# Side-chain chemistry at a nanobody interface with an archaeal Lrp-family regulator

A surface that mixes hydrocarbon, charged side chains and exposed backbone poses a chemical problem: a binder must cover the nonpolar parts while compensating the polar groups for the water they lose. The target here, an archaeal DNA-binding transcriptional regulator of the Lrp family, presents such a site across helix, strands and loops.

Target sequence: MSVGFVLINVTPGKERDVFDLLLKEPDIPEIYPLFGEYDLIAKVMVKDFDQLSDIVFNRIRKINGVTDTKTLTGGKF

Starting nanobody (VHH): QLQLVESGGGLVQAGGSMRLSCAASRNFGFTSVGWHRQAPGKQRELVAKIFGTYTYYADSVKGRFTISRDNTKNTVYLQMNSLKVEDTAVYYCAATGLFDEDEYWGQGTQVTVSS

Computed backbone of the complex, before any changes:
Amino acid sequence: MSVGFVLINVTPGKERDVFDLLLKEPDIPEIYPLFGEYDLIAKVMVKDFDQLSDIVFNRIRKINGVTDTKTLTGGKF
Amino acid sequence: QLQLVESGGGLVQAGGSMRLSCAASRNFGFTSVGWHRQAPGKQRELVAKIFGTYTYYADSVKGRFTISRDNTKNTVYLQMNSLKVEDTAVYYCAATGLFDEDEYWGQGTQVTVSS
């Protein structure tokens, strides 16, 4: 398994709707609202990069109200 | 070796209550714990999860099930009320840590709801 962190921007007023949709995703164990440059951050658990790309492009970015994402892959010490 | 152990399952009559427990074999910094279930011939489904101060419940159990966490005991609970025959399944807990690439799963505990 691999960990990705996806920063998410949403259309103003859609933050809760997007949060609630992502909250039910099995591959997203955690999602938090943010202040600052991004509105949400999701922790995504995937088996490989192909699955990470699929979640970002076909599930997160497809949600009505998501305007932008930035994907950060998990590092290990 | 880190292990998750489910307990509390068994046979219960419809309308009854049951509490499942998920205990870690040692203190581990889990940031998220979820309960999943798998009925015969069905895919495994997420039932409830807890992370930080947030919880999630599947629509089929909302209002009936409650997930809670006791960090002093490294244990997460699933309180199941108003049980229905449709809740019959093997229940698994799964957990992740902040930096851990692995998702840890328990072996499962059977819940059988009789009419």

Every structure and outcome below reflects how a predictive model sees the interface, and none comes from an experiment. Numbering is sequential along each chain and follows no antibody scheme.

At the start, the binder's CDR1 meets target Pro29 and Glu30, and CDR2 lays aromatic rings over target Phe19, Leu23 and Tyr32. CDR3 reaches target Lys43 and Lys76. All mutations are in the binder, and each design is compared with the parent sequence, the best design up to that point.

## Design 1: p.Tyr56Trp and p.Asp100Asn

The design carrying p.Tyr56Trp and p.Asp100Asn is predicted to bind worse. In the parent sequence, Tyr56 rests against target Leu23 and Lys24, while Asp100 only grazes target Val3 and Met45. The variant cannot be placed reliably, so the effects of enlarging the ring and removing the charge remain unresolved.

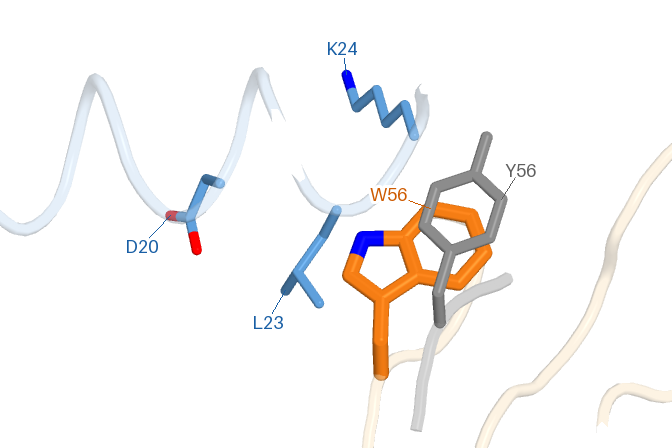
The p.Tyr56Trp site, with the old side chain in gray, the new one in orange, and target Asp20, Leu23 and Lys24 in blue. The close-ups each come from a single predicted structure, whose polar contacts are dashed; the text goes by what most predictions agree on, which may be fewer bonds.

## Design 2: p.Tyr56Gln

On its own, p.Tyr56Gln is predicted to be damaging. No dependable complex emerges, but a flexible, polar amide plausibly covers target Leu23 and the hydrocarbon stem of Lys24 less well than a ring does.

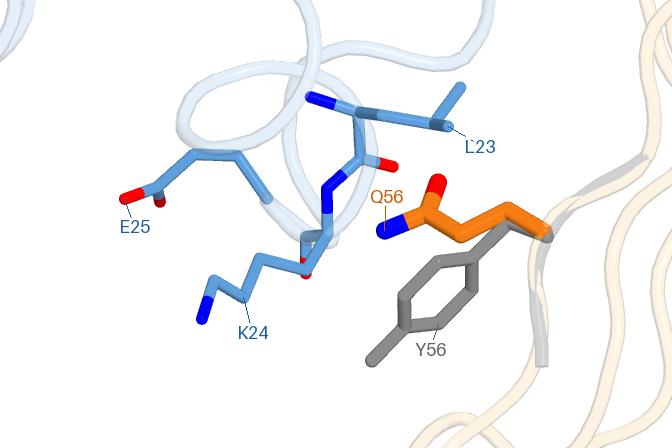
The p.Tyr56Gln variant, overlaid on the parent's pose, beside target Leu23, Lys24 and Glu25.

## Design 3: p.Ser32Gln, p.Tyr56Lys and p.Asp100Pro

Combining p.Ser32Gln, p.Tyr56Lys and p.Asp100Pro is expected to give a weaker binder. The parent's small Ser32 hydrogen-bonds to the backbone of target Pro29. Crowding there, a positive charge near target Lys24, or a stiffened CDR3 could each contribute, although the variant's placement is too uncertain to tell.

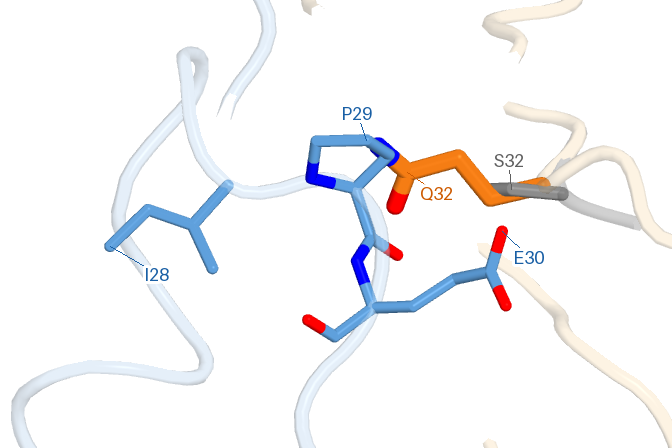
Mutation p.Ser32Gln, superposed on the parent's pose, with target Ile28, Pro29 and Glu30.

## Design 4: p.Gly52Glu and p.Tyr56Phe

The pair p.Gly52Glu and p.Tyr56Phe is inferior by the score. Glutamate adds bulk and charge where glycine just brushes target Tyr32, and phenylalanine keeps the ring at position 56 but drops its hydroxyl. Without a trustworthy structure, neither mutation can be singled out.

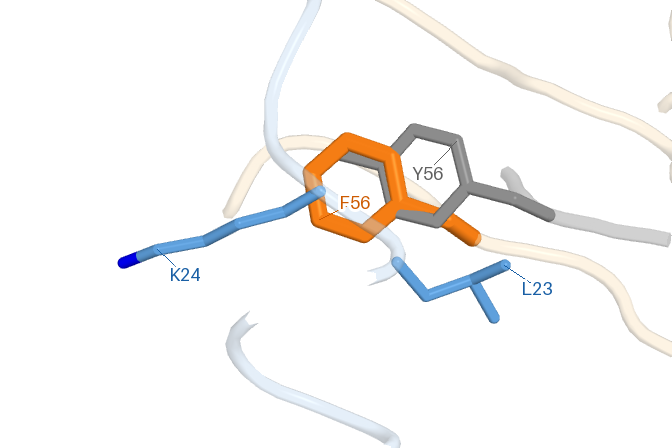
Mutation p.Tyr56Phe next to target Leu23 and Lys24.

## Design 5: p.Lys49Tyr and p.Tyr54Val

Together, p.Lys49Tyr and p.Tyr54Val are predicted to be harmful. The parent's Lys49 donates hydrogen bonds to the backbone of target Leu23 and Ile28, and its Tyr54 covers target Phe19, Tyr32 and Pro33. The new binding mode is undetermined, but tyrosine probably cannot mimic the ammonium group, and valine lacks a ring's reach.

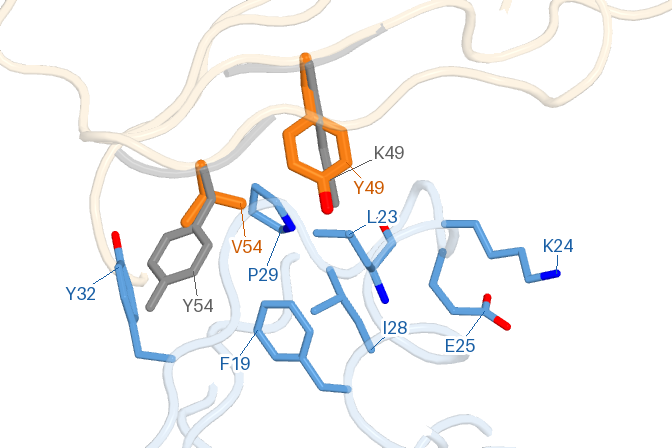
Mutations p.Lys49Tyr and p.Tyr54Val, overlaid on the parent's pose, near target Phe19, Leu23, Ile28 and Tyr32.

## Design 6: p.Phe51Leu

With p.Phe51Leu, the nanobody is predicted to bind worse. Phe51 sits centrally, against target Leu23, Glu30, Ile31 and Tyr32. The smaller leucine may fill this space less well in the present background, though the model settles on no clear arrangement.

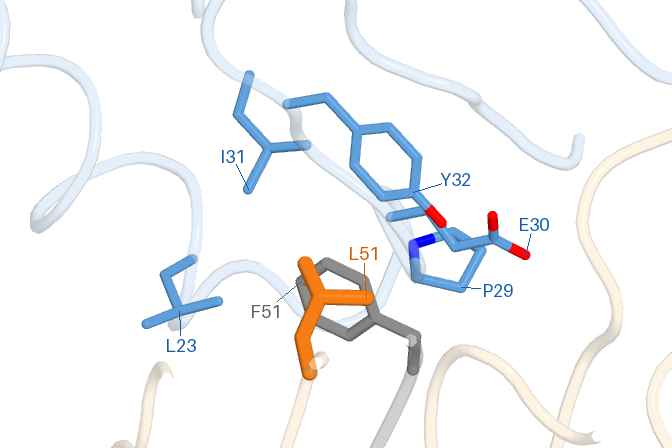
Mutation p.Phe51Leu among target Leu23, Glu30, Ile31 and Tyr32.

## Design 7: p.Phe51Met

The p.Phe51Met design is expected to be a weaker binder. Its contacts cannot be read with confidence. Since methionine is nonpolar but flexible, the result suggests that hydrophobicity alone is insufficient beside target Ile31 and Tyr32.

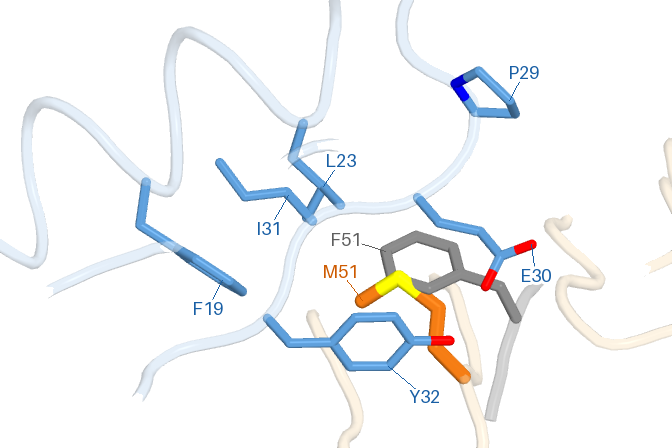
Mutation p.Phe51Met with target Phe19, Leu23 and Pro29 through Tyr32.

## Design 8: p.Tyr56Trp and p.Glu101Ile

The combination of p.Tyr56Trp and p.Glu101Ile is predicted to be tolerated, with no clear gain. Trp56 keeps the contacts with target Leu23 and Lys24. Ile101 gives up a salt bridge to target Lys76 and lies against target Val3, Gly75 and Lys76, while binder Asp102 takes over the bridge. The two effects may be small or may cancel, and the starting nanobody remains the parent sequence.

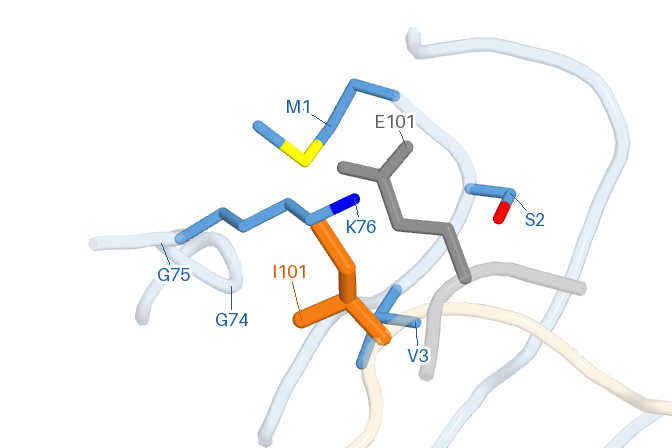
Mutation p.Glu101Ile beside target Val3, Gly75 and Lys76.

## Design 9: p.Glu101Leu

The single mutation p.Glu101Leu is predicted to be advantageous. Leucine loses the salt bridge to target Lys76 but still touches that residue, and it adds target Val3, Gly74 and Gly75. Binder Leu46, in the framework, also gains contact with target Pro26. Burying nonpolar surface seems to be worth more here than the original ion pair, and Leu101 is carried forward.

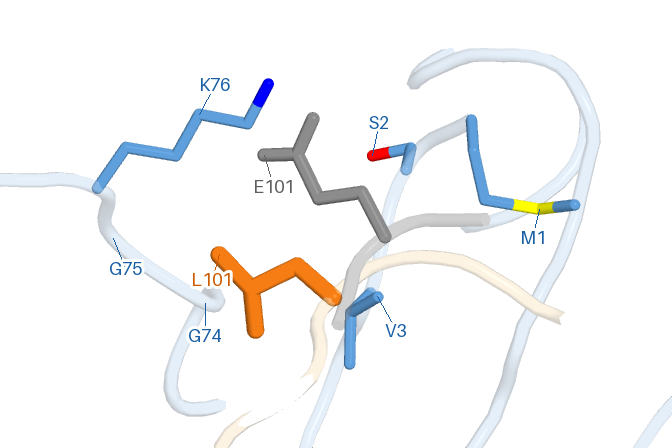
Mutation p.Glu101Leu with target Val3, Gly74, Gly75 and Lys76.

## Design 10: p.Thr31Trp, p.Ser32Trp and p.Tyr54Phe

A design with p.Thr31Trp, p.Ser32Trp and p.Tyr54Phe is predicted to bind far worse. In the parent sequence, Thr31 hydrogen-bonds to target Glu30, and Ser32 to the backbone of target Pro29. Two indoles could disrupt this close polar fit, but the complex is poorly defined, and the hydroxyl lost at position 54 may also matter.

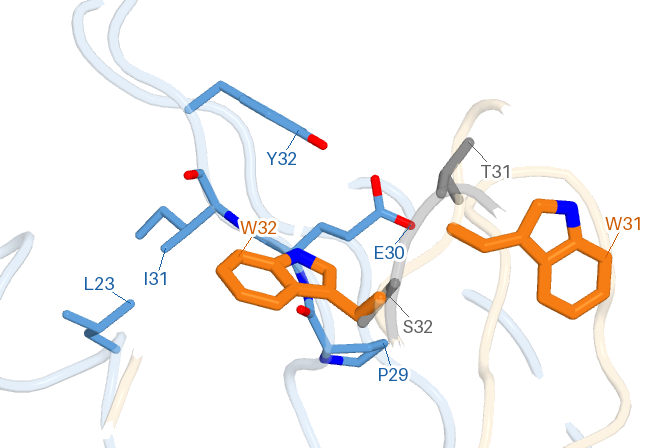
Mutations p.Ser32Trp and p.Thr31Trp, superposed on the parent's pose, near target Pro29, Glu30 and Tyr32.

## Design 11: p.Glu103Trp

Introducing p.Glu103Trp is expected to yield a stronger binder. Glutamate makes only marginal contact with target Met1 and Met45, whereas tryptophan settles against target Pro29 and Met45. The broad indole probably suits these nonpolar side chains better than a carboxylate does. Although binder Leu101 loses contact with target Gly74, Trp103 joins the parent sequence.

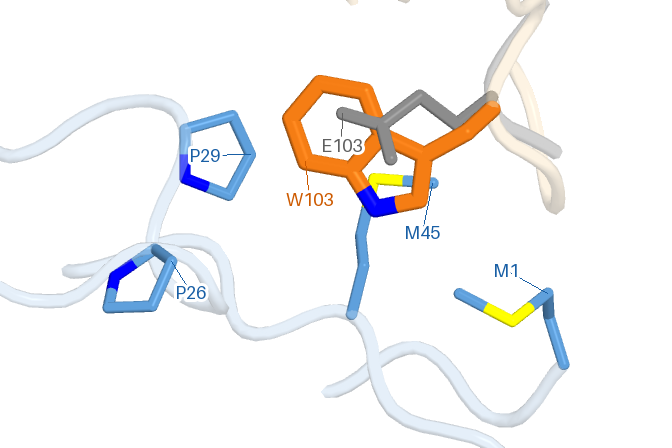
Mutation p.Glu103Trp among target Met1, Pro26, Pro29 and Met45.

## Design 12: p.Thr31Ala, p.Thr96Glu and p.Leu101Trp

The set p.Thr31Ala, p.Thr96Glu and p.Leu101Trp is predicted to be severely damaging. Alanine cannot keep the side-chain hydrogen bond to target Glu30, glutamate puts charge where threonine meets target Pro29 and Met45, and tryptophan may be too large beside target Val3. These remain conjectures, since no reliable geometry is obtained.

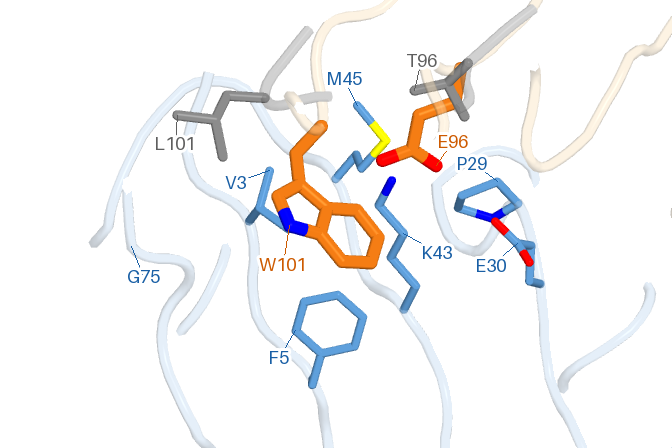
Mutations p.Leu101Trp and p.Thr96Glu, overlaid on the parent's pose, with target Val3, Pro29, Glu30 and Met45.

## Design 13: p.Phe51Leu

In the background containing Leu101 and Trp103, p.Phe51Leu is inferior by the score. Leucine reaches the same target residues as phenylalanine, but its neighbours adjust: binder Tyr54 trades target Tyr32 for Leu23, and binder Lys49 shifts toward target Pro29. The cost may lie in this rearrangement around a smaller side chain.

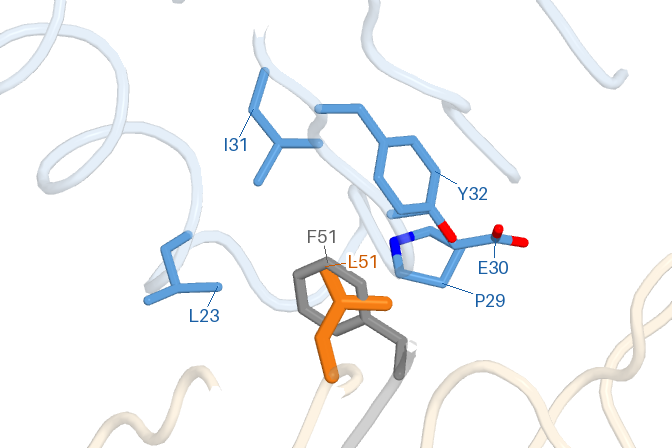
Mutation p.Phe51Leu beside target Leu23 and Pro29 through Tyr32.

## Design 14: p.Gly52Ala

The mutation p.Gly52Ala is predicted to be harmless but no improvement. Like glycine, alanine only skims target Tyr32, so the methyl group appears to fit without burying much. It is not retained.

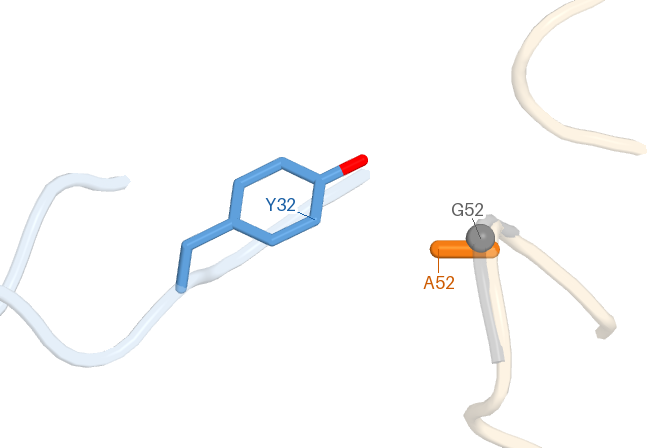
Mutation p.Gly52Ala next to target Tyr32.

## Design 15: p.Phe51Leu, p.Tyr54Trp and p.Gly97Thr

With p.Phe51Leu, p.Tyr54Trp and p.Gly97Thr, the design is predicted to bind better. Leu51 keeps target Glu30, Ile31 and Tyr32 but releases Leu23, while Trp54 extends its coverage from target Phe19 and Tyr32 to Pro33. Position 97 loses its backbone hydrogen bond to target Lys43. Elsewhere, binder Thr96 gains a hydrogen bond to target Glu30, and binder Leu101 reaches target Phe5.

Because Leu51 alone is unfavourable in both earlier backgrounds, the larger ring at position 54 may compensate for it, although no variant isolates that effect. All three mutations are carried forward.

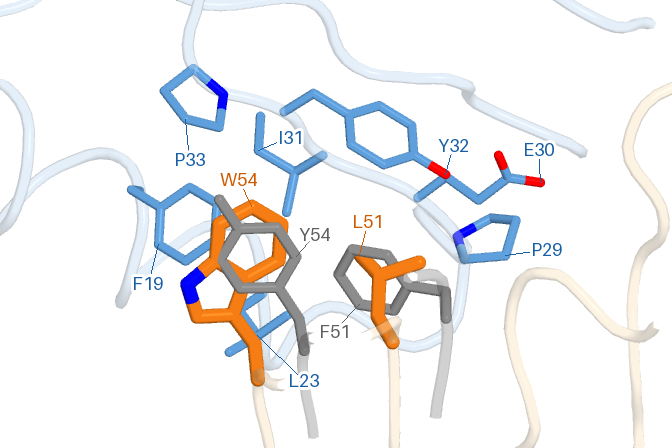
Mutations p.Phe51Leu and p.Tyr54Trp with target Phe19, Leu23 and Glu30 through Pro33.

## Design 16: p.Asp102Asn

The p.Asp102Asn design is expected to bind about as well as the parent sequence. Aspartate lies at the fringe of target Met45 and Lys76, and asparagine keeps only a faint contact with Met45. The charge seems to matter little in this background, and Asp102 stays.

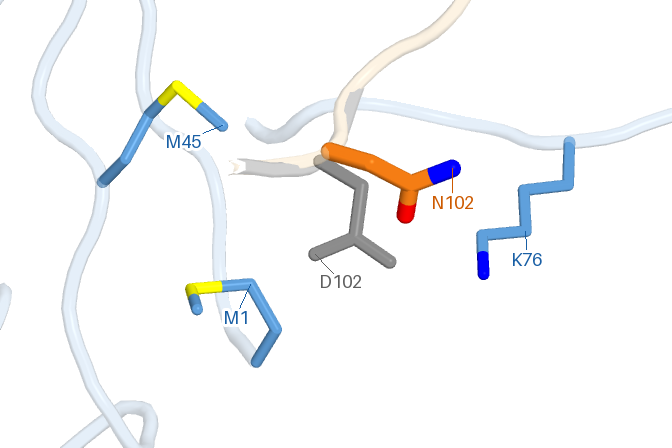
Mutation p.Asp102Asn near target Met1, Met45 and Lys76.

## Design 17: p.Thr55Ala and p.Thr96Ser

Pairing p.Thr55Ala with p.Thr96Ser is predicted to be very harmful. Position 55 hardly engages target Leu23 before or after. Ser96 preserves the hydrogen bond to target Glu30 but loses threonine's contacts with target Pro29 and Met45, and binder Trp54 parts from target Tyr32. The missing methyl group at position 96 is a plausible cause, though an effect of Ala55 on CDR2 cannot be excluded.

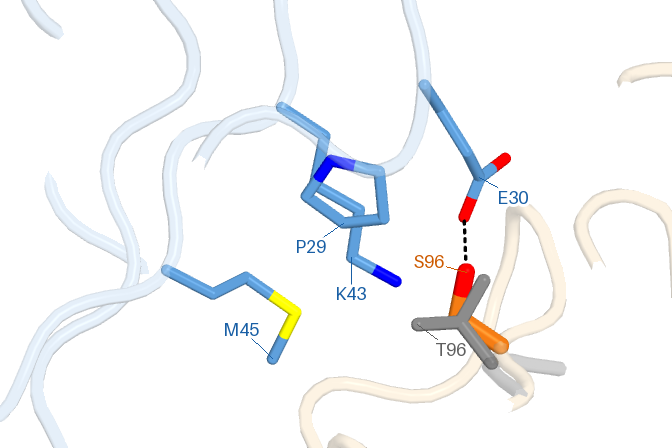
Mutation p.Thr96Ser among target Pro29, Glu30, Lys43 and Met45.

## Design 18: p.Leu51Met

The p.Leu51Met variant is expected to be a much weaker binder. Methionine touches target Glu30, Ile31 and Tyr32 just as leucine does, so the contacts do not explain the loss. Its direction does agree with the earlier methionine at this position.

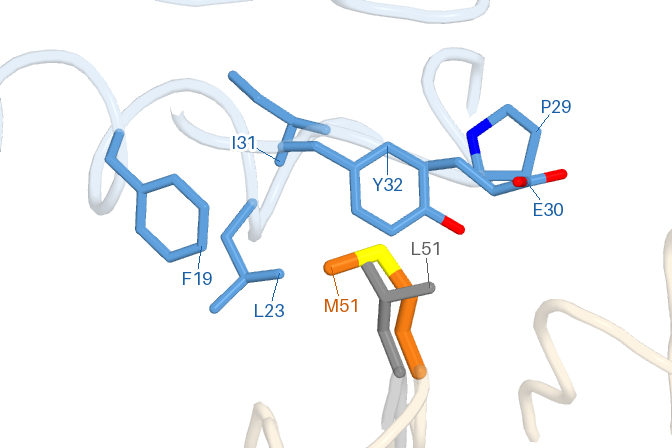
Mutation p.Leu51Met beside target Leu23, Glu30, Ile31 and Tyr32.

## Design 19: p.Thr31Asn and p.Thr55Ile

Jointly, p.Thr31Asn and p.Thr55Ile are predicted to be helpful. In the current parent sequence, Thr31 touches target Glu30 without a hydrogen bond, and asparagine supplies one while keeping the contact. Ile55 has no persistent partner, yet binder His36, Leu46 and Leu51 gain target Pro26, Lys24 and Leu23, respectively. Some CDR3 contacts lapse, including Thr96 with target Met45 and Leu101 with target Val3. The benefit may come from the amide, from a shift in how the nanobody sits, or from both, and the pair is kept.

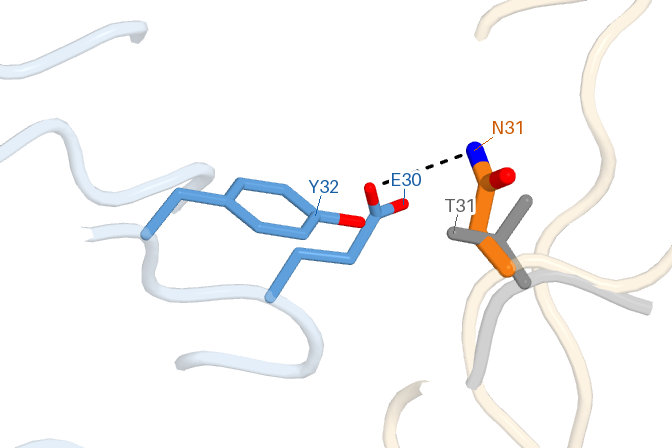
Mutation p.Thr31Asn with target Glu30 and Tyr32.

## The resulting nanobody

Design 19 is the best overall and is predicted to bind far better than the start, with a confidently modelled interface. It carries p.Thr31Asn, p.Phe51Leu, p.Tyr54Trp, p.Thr55Ile, p.Gly97Thr, p.Glu101Leu and p.Glu103Trp.

Final sequence: QLQLVESGGGLVQAGGSMRLSCAASRNFGFNSVGWHRQAPGKQRELVAKILGTWIYYADSVKGRFTISRDNTKNTVYLQMNSLKVEDTAVYYCAATTLFDLDWYWGQGTQVTVSS

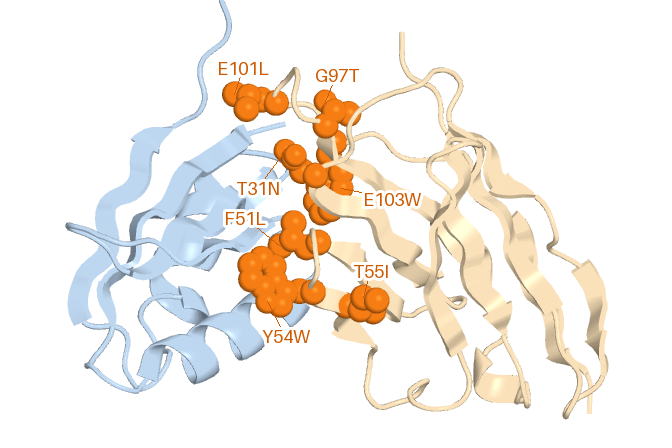
The whole final complex, with the target in pale blue, the binder in pale orange and the side chains that differ from the start as orange spheres.

## What this target wants from a binder

The predictions favor nonpolar coverage around a few well-placed hydrogen bonds. The clearest evidence comes from single mutations in CDR3, where two glutamates give way to Leu101, finally beside target Phe5 and Gly74, and Trp103, over target Pro29 and Met45. In CDR2, they favor an aromatic residue at position 56 against target Leu23 and Lys24, and a large ring at 54 over target Phe19, Tyr32 and Pro33. Position 51 depends on context: leucine is favored over phenylalanine only in the company of Trp54 and Thr97, and methionine is disfavored in both backgrounds tried.

The polar anchors are binder Lys49 and Ser32, which engage the target backbone, and binder Asn31 and Thr96, which hydrogen-bond to target Glu30. The predictions argue against a flexible polar side chain at position 56. They also discourage bulky residues at 31 and 32, tryptophan at 101, and replacement of Lys49 or Thr96, although these cautions rest on designs with several simultaneous mutations.